Designing a minibinder against a Xaa-Pro dipeptidyl-peptidase-like domain

The target is a Xaa-Pro dipeptidyl-peptidase-like domain-containing protein from Pentapetalae.

Target sequence: MSSRSSSSRETCTIESAGGVTLDARIYRPAAGHSEHQNANLVVVLVHPYSVLGGFQGLMRGIARGLADRGLTAVTFDMRGVGKSTGRASLTGFAEVDDVVSVCKWACLNLSAQRILLVGSSAGAPIAGSAVDQIDEVVGYVSLGYPFGLTASILFGRHHKAILQSPKPKLFVMVQGMVSQACHSSRTS

Starting binder sequence: MYELRLELYELSPNEWQVEIDVAEVRTEEDYEEAVREVEEIMLDLIAEGGEDRERVREIVERFRR

Here is the predicted structure of the unmutated complex.
């Protein structure tokens, strides 16, 4: 029975390249609840790219779920999103600096010795470009990585970094129809 | 009754892909189960168990069907 204790969330700011400040949220497991083998592992969550409507709130459910399992998770708004300063870039390369800055911040301020980078949609190529810039990053997960032709025109230069990285990587993809109508007609 | 199914593929050493068939996600319980399975895969394969090939094999076999 675990219904009494809950993870906590705190807000902070993180300095990034170019004088940019990032609005971040730290999701911590309940005191005394951490898994021993996951000590010093921090999960950094990169929201879908800002021009496509992404912001850190989209990662909240995952972050809380991780904290409920005993892991510290960090979300943040990339430059130009929400309360974060600066301006979104066209190809996402300035945002790679944001990811790197959050990872370094976690190493210094959360005692992270291992970081798992998780990127969603067009945030996944951006996170992928950061993976090998931080030694403490031990693995990478993408949620819906945009490999399609149109997305590759915009983000294709990011693909090489993660595909050539020797670090463990997991691509989570969705097959089939997601809409309720299509789902219902197929399963009834 | 349908069971939620995830398909896990090893694309190359240290590179995996999980495919979720959303047609089998009919309830919030199915969705929560899919999330838990993906989190377990993520932690076992990427964060903690990527060096343990026996555990990787067990996970892959569980999802082959």
């Amino acid at each position: 029975m675990s219904s009494r204790s809950s993870s906590s969330r705190e807000t902070c700011t993180i300095e990034s390249a170019g004088g940019v400040t990032l609005d971040a949220r730290i999701y911590r497991p309940a005191a005394g609840h951490s898994e021993h083998q996951n000590a010093n592992l921090v999960v950094v969550l990169v929201h879908p790219y800002s021009v496509l409507g992404g912001f850190q709130g989209l990662m909240r459910g995952i972050a809380r779920g991780l904290a409920d399992r005993g892991l510290t998770a960090v979300t943040f708004d990339m430059r130009g999103v929400g309360k974060s300063t600066g301006r979104a870039s066209l190809t996402g390369f300035a945002e790679v600096d944001d990811v790197v800055s959050v990872c370094k911040w976690a190493c210094l301020n959360l005692s992270a010795q291992r970081i798992l980078l998780v990127g969603s949609s067009a945030g996944a190529p951006i996170a992928g470009s950061a993976v090998d810039q931080i030694d403490e990053v031990v693995g990478y997960v993408s949620l819906g990585y945009p490999f399609g032709l149109t997305a590759s025109i915009l983000f294709g230069r990011h693909h090489k970094a993660i595909l050539q990285s020797p670090k463990p990587k997991l691509f989570v993809m969705v097959q089939g129809m997601v809409s309720q109508a299509c789902h219902s007609s197929r399963t009834s | 009754m349908y069971e939620l199914r995830l398909e896990l593929y090893e694309l190359s050493p240290n590179e995996w892909q999980v495919e979720i068939d959303v047609a089998e996600v009919r309830t919030e319980e199915d969705y929560e189960e899919a999330v838990r399975e993906v989190e377990e895969i993520m932690l076992d394969l990427i964060a903690e168990g990527g060096e343990d090939r026996e555990r990787v094999r067990e996970i892959v076999e569980r999802f082959r069907r």

All structures and binding effects described here come from computation, not from measurement.

1. What does L8M/V18D do to the starting design, our first reference? Binder L8 grazes target L170, while V18, in the binder's second strand, rests against L170 and makes backbone hydrogen bonds with target F171 and M173. Predicted binding is weaker, and the variant has no reliable pose. Aspartate is a poor strand former and puts a charge beside a leucine, a plausible cause, though L8M may contribute.

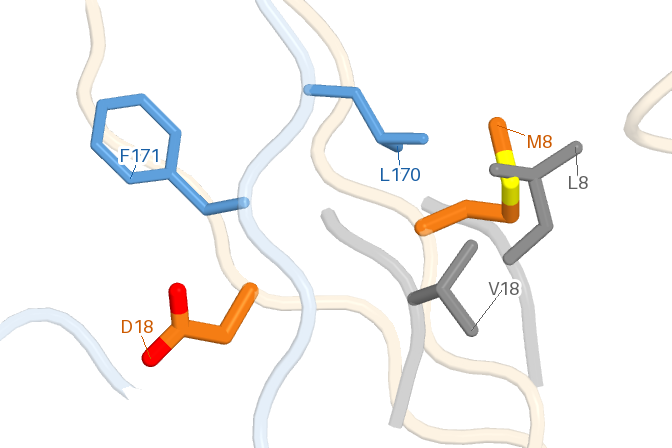
V18D and L8M near target L170 and F171, overlaid on the reference pose, with old side chains gray, new ones orange and target residues blue, as in all close-ups. The close-ups each come from a single predicted structure, whose polar contacts are dashed; the text counts only contacts that most of the models share.

2. How does L8I/Q17N fare? Binder L8 has only its light touch on target L170, and Q17 lies against target F171 and M173. Computed binding goes down, with no trustworthy placement of the binder. Asparagine is shorter than glutamine and less at home in a strand, so it may cover those two residues poorly, but its effect cannot be separated from that of L8I.

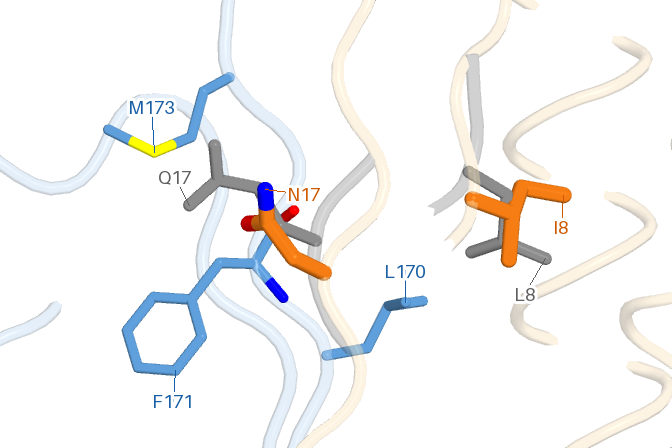
Q17N and L8I with target L170, F171 and M173.

3. What happens with E15L, where the binder's glutamate lies against target K169 and F171? Predicted binding is about the same, and the reference stays. The pose is too uncertain to assign contacts to the leucine. It might suit the aromatic ring while giving up a favorable charge near the lysine, but that trade is only a guess.

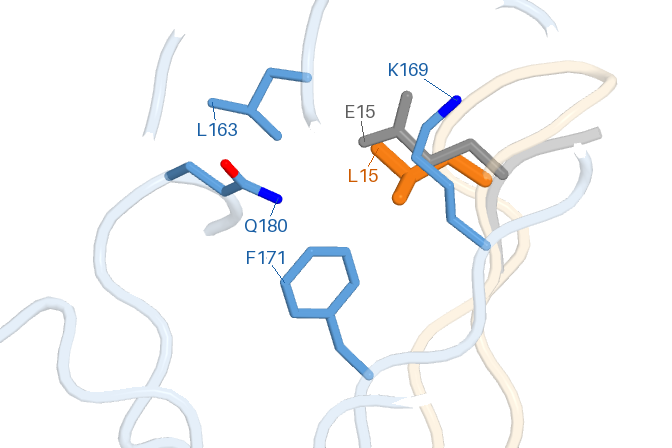
E15L among target L163, K169, F171 and Q180.

4. Where does Y2F/I20T lead? Binder Y2 sits in a loop with no lasting target contact, and I20 pairs its backbone with target M173 and Q175. The variant has weaker predicted binding and no dependable pose. Threonine keeps a branched shape but brings a hydroxyl to a position that may need to be nonpolar. Y2F could also play a part.

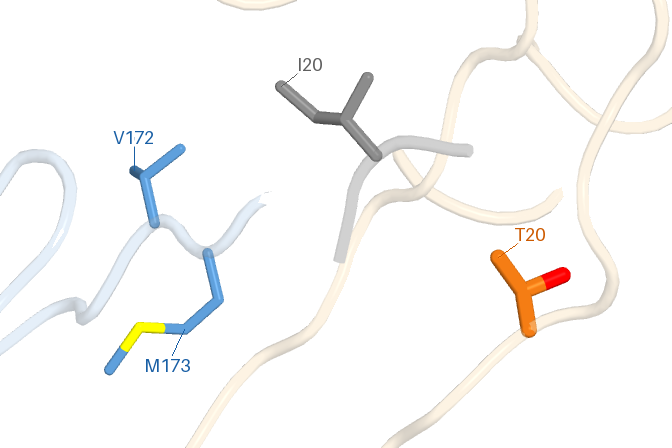
I20T near target V172 and M173, overlaid on the reference pose.

5. What about A23N/L43E? Binder A23 brushes target M177, and L43, on the binder's first helix, leans on target L71. Computed binding drops, and the binder's position becomes uncertain. Replacing a leucine-to-leucine contact with a charged group is a likely cost, although this pair does not isolate it.

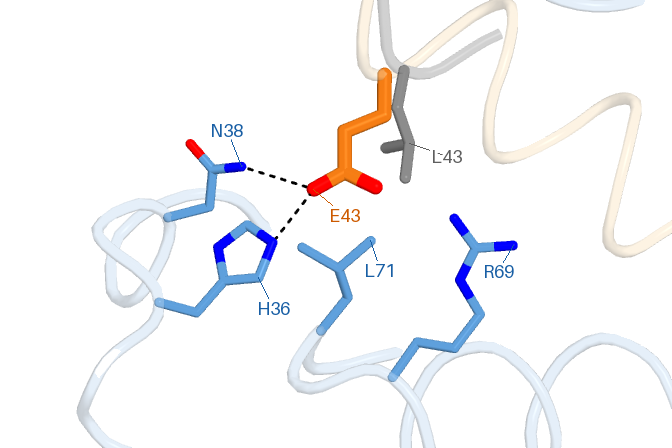
L43E with target H36, N38, R69 and L71.

6. What is the effect of E24R/E48S? Binder E24 is a loop residue without a consistent partner, while E48, on the first helix, hydrogen-bonds to target N38. Predicted binding hardly changes, so neither substitution is kept. Neither new residue holds a target contact, the pose shifts, and binder I46 loses touch with target G139 and K169. The bond to N38 appears dispensable, at least in this pairing.

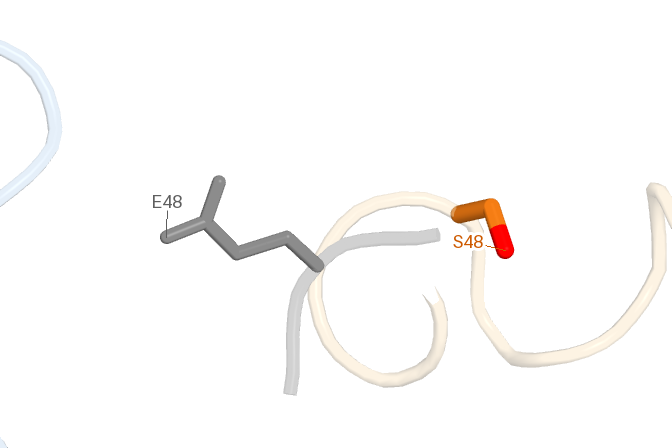
E48S, with the reference laid onto the variant's pose and no target residue near enough to draw.

7. How does the complex respond to W16P? The backbone of binder W16 hydrogen-bonds to target K169 and F171. Computed binding goes down, and no convincing pose emerges. Proline has no amide hydrogen to donate and fits badly within a sheet, so it probably interrupts the pairing between the binder's strand and the target's.

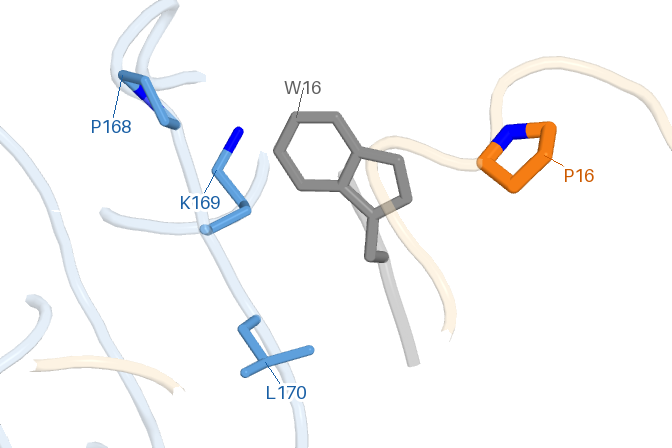
W16P beside target P168, K169 and L170, overlaid on the reference pose.

8. What does W16Y/I59V do? Binder W16 has those same backbone bonds to target K169 and F171, and I59, on the second helix, makes no regular target contact. Predicted binding is stronger, and this variant becomes the reference. Y16 keeps both bonds and also settles against target L170, while binder N14 gains a hydrogen bond to the backbone of target P166. V59 stays off the interface. The smaller ring may fit better beside the paired strands, though V59 could help through the binder's own fold.

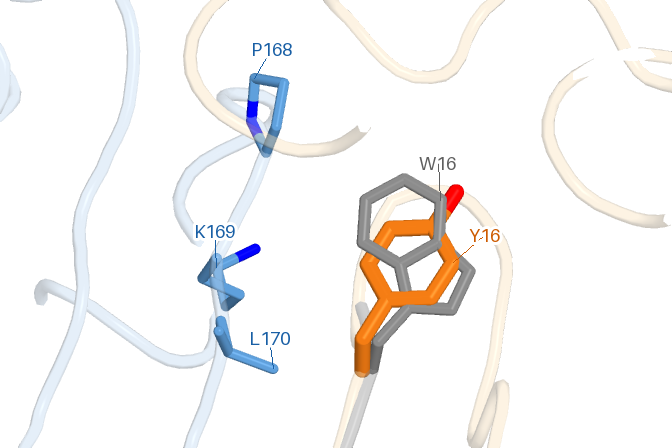
W16Y with target P168, K169 and L170.

9. What follows from I41Q/I46T, both on the binder's first helix? I41 touches target L170, and I46 nestles among target L116, G139, Y140, P168, K169 and L170. Computed binding falls sharply, leaving no reliable pose. Two polar side chains now replace isoleucines that covered a largely nonpolar surface, which probably undermines the helix's hold. How the loss divides between them is unknown.

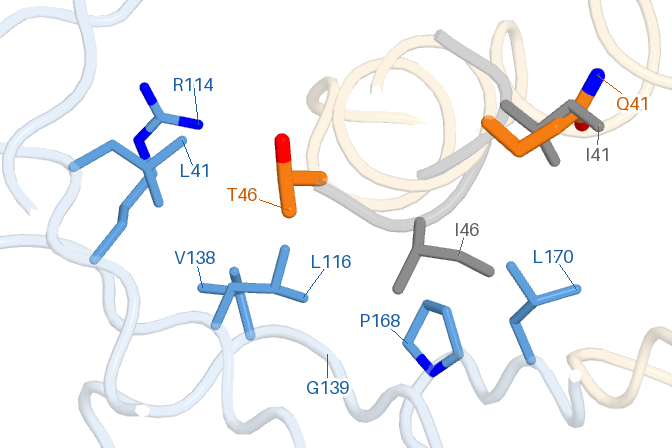
I46T and I41Q with target L41, R114, L116, V138, G139, P168 and L170, overlaid on the reference pose.

10. What comes of Y2R, at a binder loop position that has no lasting contact with the target? Computed binding goes up, and R2 joins Y16 and V59 in the new reference. The arginine finds no steady partner either. The gain belongs to this single substitution, but the contacts do not explain it.

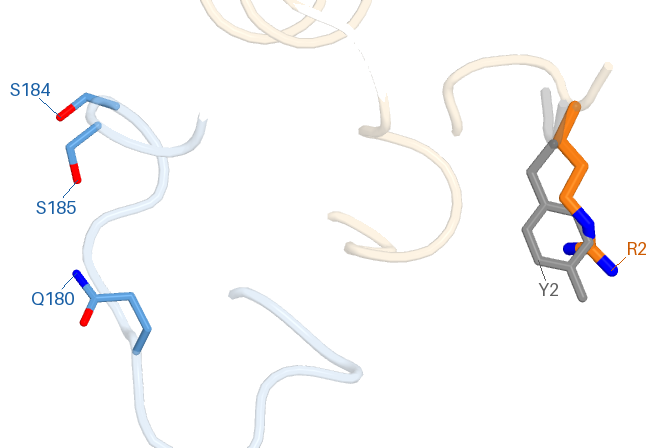
Y2R with target Q180, S184 and S185.

11. How does E15R/V18Y compare with the reference? Binder E15 lies on target K169 and F171, while V18 now touches target L170 and V172 and keeps its backbone bonds to F171 and M173. Predicted binding is much weaker, and the binder cannot be placed with confidence. Tyrosine may be too bulky for the valine's space, and arginine brings a positive charge near target K169. Either or both could be responsible.

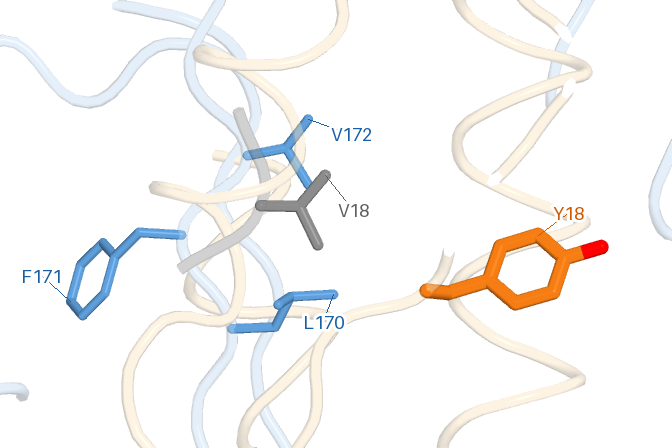
V18Y near target L170, F171 and V172, overlaid on the reference pose.

12. And Y16P? Binder Y16 bonds through its backbone to target K169 and F171 and rests its ring on L170. Computed binding goes down steeply, with no credible pose. As in variant 7, proline removes a backbone donor from the paired strand, and here it also removes the ring's contact. Both single substitutions suggest that this position needs an ordinary strand backbone.

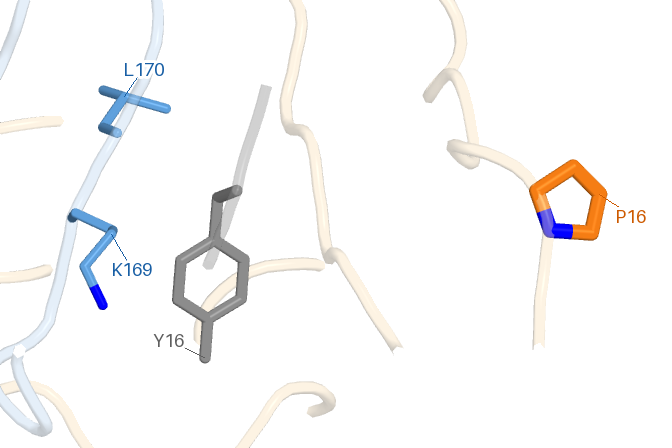
Y16P beside target K169 and L170, overlaid on the reference pose.

13. What does Q17W/E48S bring? Binder Q17 covers target F171 and M173, and E48 now only skims target N38 and R114. Predicted binding is weaker. W17 keeps the glutamine's partners and reaches target F147, V178 and A181, while S48 has none. The pose shifts, and binder L11, E19 and V35 gain contacts, but binder E15, E39 and I41 lose theirs with target F171, R69 and L170, respectively. The large ring may win its contacts at the expense of the overall fit. E48S was tolerated in variant 6, which points toward the tryptophan without proving it.

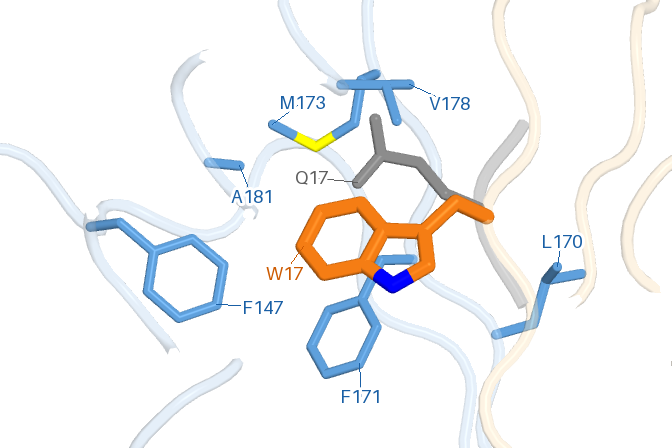
Q17W among target F147, L170, F171, M173, V178 and A181.

14. What happens with E28F, where the glutamate on the binder's first helix has no consistent target contact? The variant shows far weaker predicted binding and an uncertain pose. No lost contact accounts for this. Perhaps swapping a charge for an aromatic ring near the start of the helix disturbs the binder itself.

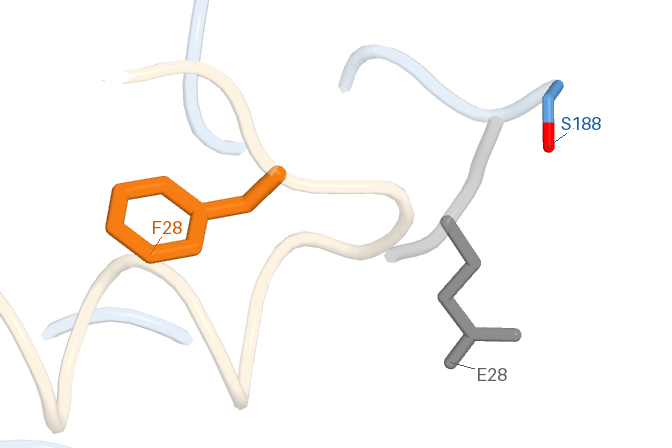
E28F near target S188, overlaid on the reference pose.

15. What is the result of I20V/M42K? Binder I20 touches target V172 and pairs its backbone with M173 and Q175, while M42, on the first helix, lies against target L116 and V141. Computed binding goes up by a large margin, and this becomes the reference. The pose shifts: V20 keeps the backbone bonds and now meets target V174, and K42 lies against target L143, presumably through its hydrocarbon stem. Binder N14 gains a hydrogen bond to the backbone of target S165, V22 pairs with target M177, and V38 reaches target V174. Binder N14, V18 and E39 give up contacts with target P168, L170 and R69, respectively. A reseated helix and longer strand pairing may explain the gain, which neither substitution can claim alone.

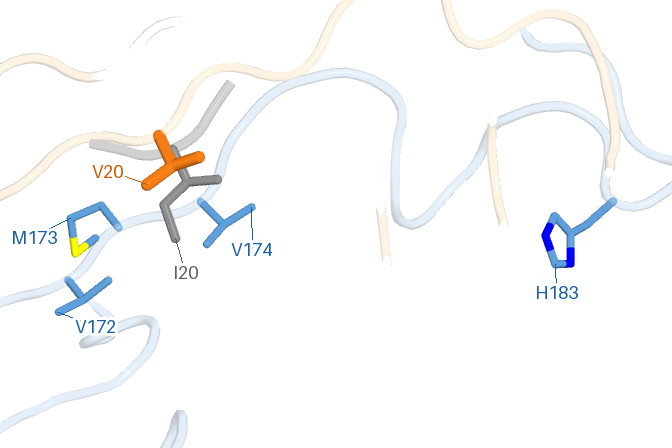
I20V with target V172, M173, V174 and H183.

16. How does Y16W/E39R fare? In the reference, binder Y16 holds its backbone bonds to target K169 and F171, and E39 just grazes target I62. Predicted binding is much weaker, with no trustworthy pose. Tryptophan may crowd the strand junction, and arginine reverses a charge on a helix that passes near target R69. Without a pose, both explanations remain tentative.

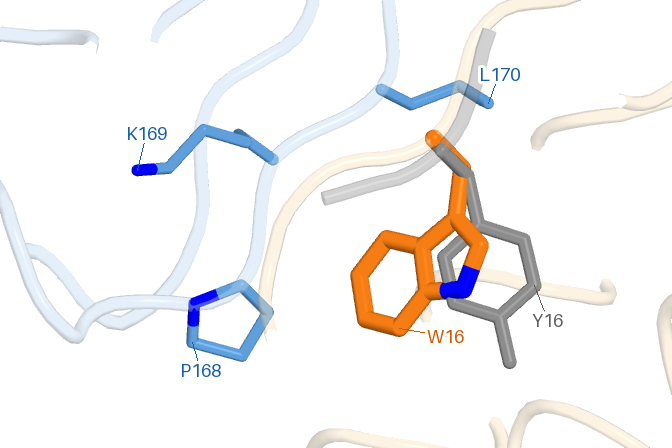
Y16W with target P168, K169 and L170.

17. What about Y16W/G50A? Binder Y16 is paired as before, and G50, on the first helix, lightly touches target L116, G139, Y140, V141 and P168. Computed binding goes down. W16 retains the backbone bonds and touches target L170, A50 meets target L116, and binder I46 gains target V141, but binder V22 loses its pairing with target M177. The added bulk may nudge the far end of the strand out of place. Variants 8, 16 and 17 all agree with a preference for tyrosine over tryptophan, though each includes a second substitution.

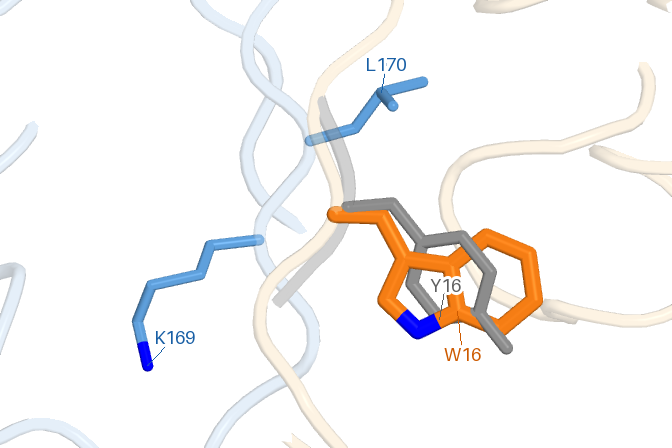
Y16W beside target K169 and L170.

18. What does N14D/V18I do? Binder N14, in the loop before the second strand, hydrogen-bonds to the backbones of target S165 and P166, rests on P166 and pairs with K169. Binder V18 pairs with target F171 and M173. Computed binding drops greatly, and no dependable pose remains. Aspartate lacks the side-chain amide with which asparagine can donate to backbone carbonyls, and isoleucine adds bulk where space may be tight. Either could contribute.

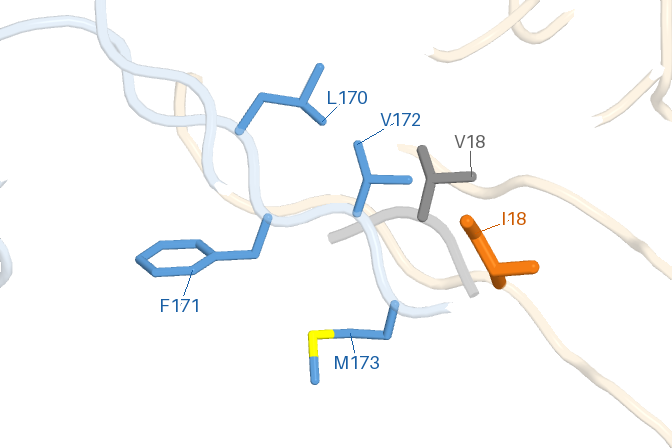
V18I near target L170, F171, V172 and M173, overlaid on the reference pose.

The best design overall is variant 15, which carries Y2R/W16Y/I20V/M42K/I59V. Its predicted binding is far stronger than that of the start, and its interface is modelled with confidence.

Final binder sequence: MRELRLELYELSPNEYQVEVDVAEVRTEEDYEEAVREVEEIKLDLIAEGGEDRERVREVVERFRR

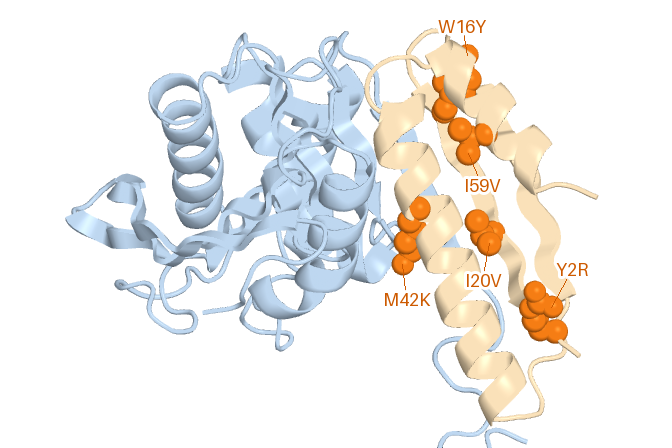
The whole final complex, with the target pale blue, the binder pale orange and the side chains that differ from the start as orange spheres.

What, then, does this target want from a binder? The predictions favor a strand that pairs with the target's backbone from K169 to M177, through binder positions 14, 16, 18, 20 and 22. They favor asparagine at 14 beside target S165 and P166, tyrosine at 16, and compact nonpolar valines at 18 and 20, with V22 extending the pairing. On the strand's other face, binder E15 and Q17 cover target F171, and glutamine fares better than a shorter or much larger residue. Most of these preferences rest on paired substitutions.

The predictions also favor a helix with a mostly nonpolar face. Binder V38 meets target V174, the long K42 meets L143, and L43 meets I62, G65, L66 and R69. Binder L45 covers target L170 and V172, and I46 covers target L66, V118 and L143. Acidic residues complement the target's arginines: binder E40 and D44 form salt bridges with R69, and binder E51 with R114, although no variant tests them.

The clearest thing to avoid is proline at binder position 16. Predicted binding is also weaker in variants that replace V18, put threonine at 20, or make the helix polar at 41, 43 or 46. Extra contacts alone do not ensure a gain, and residues without target contacts still deserve care, since the predictions favor arginine at 2 and glutamate over phenylalanine at 28.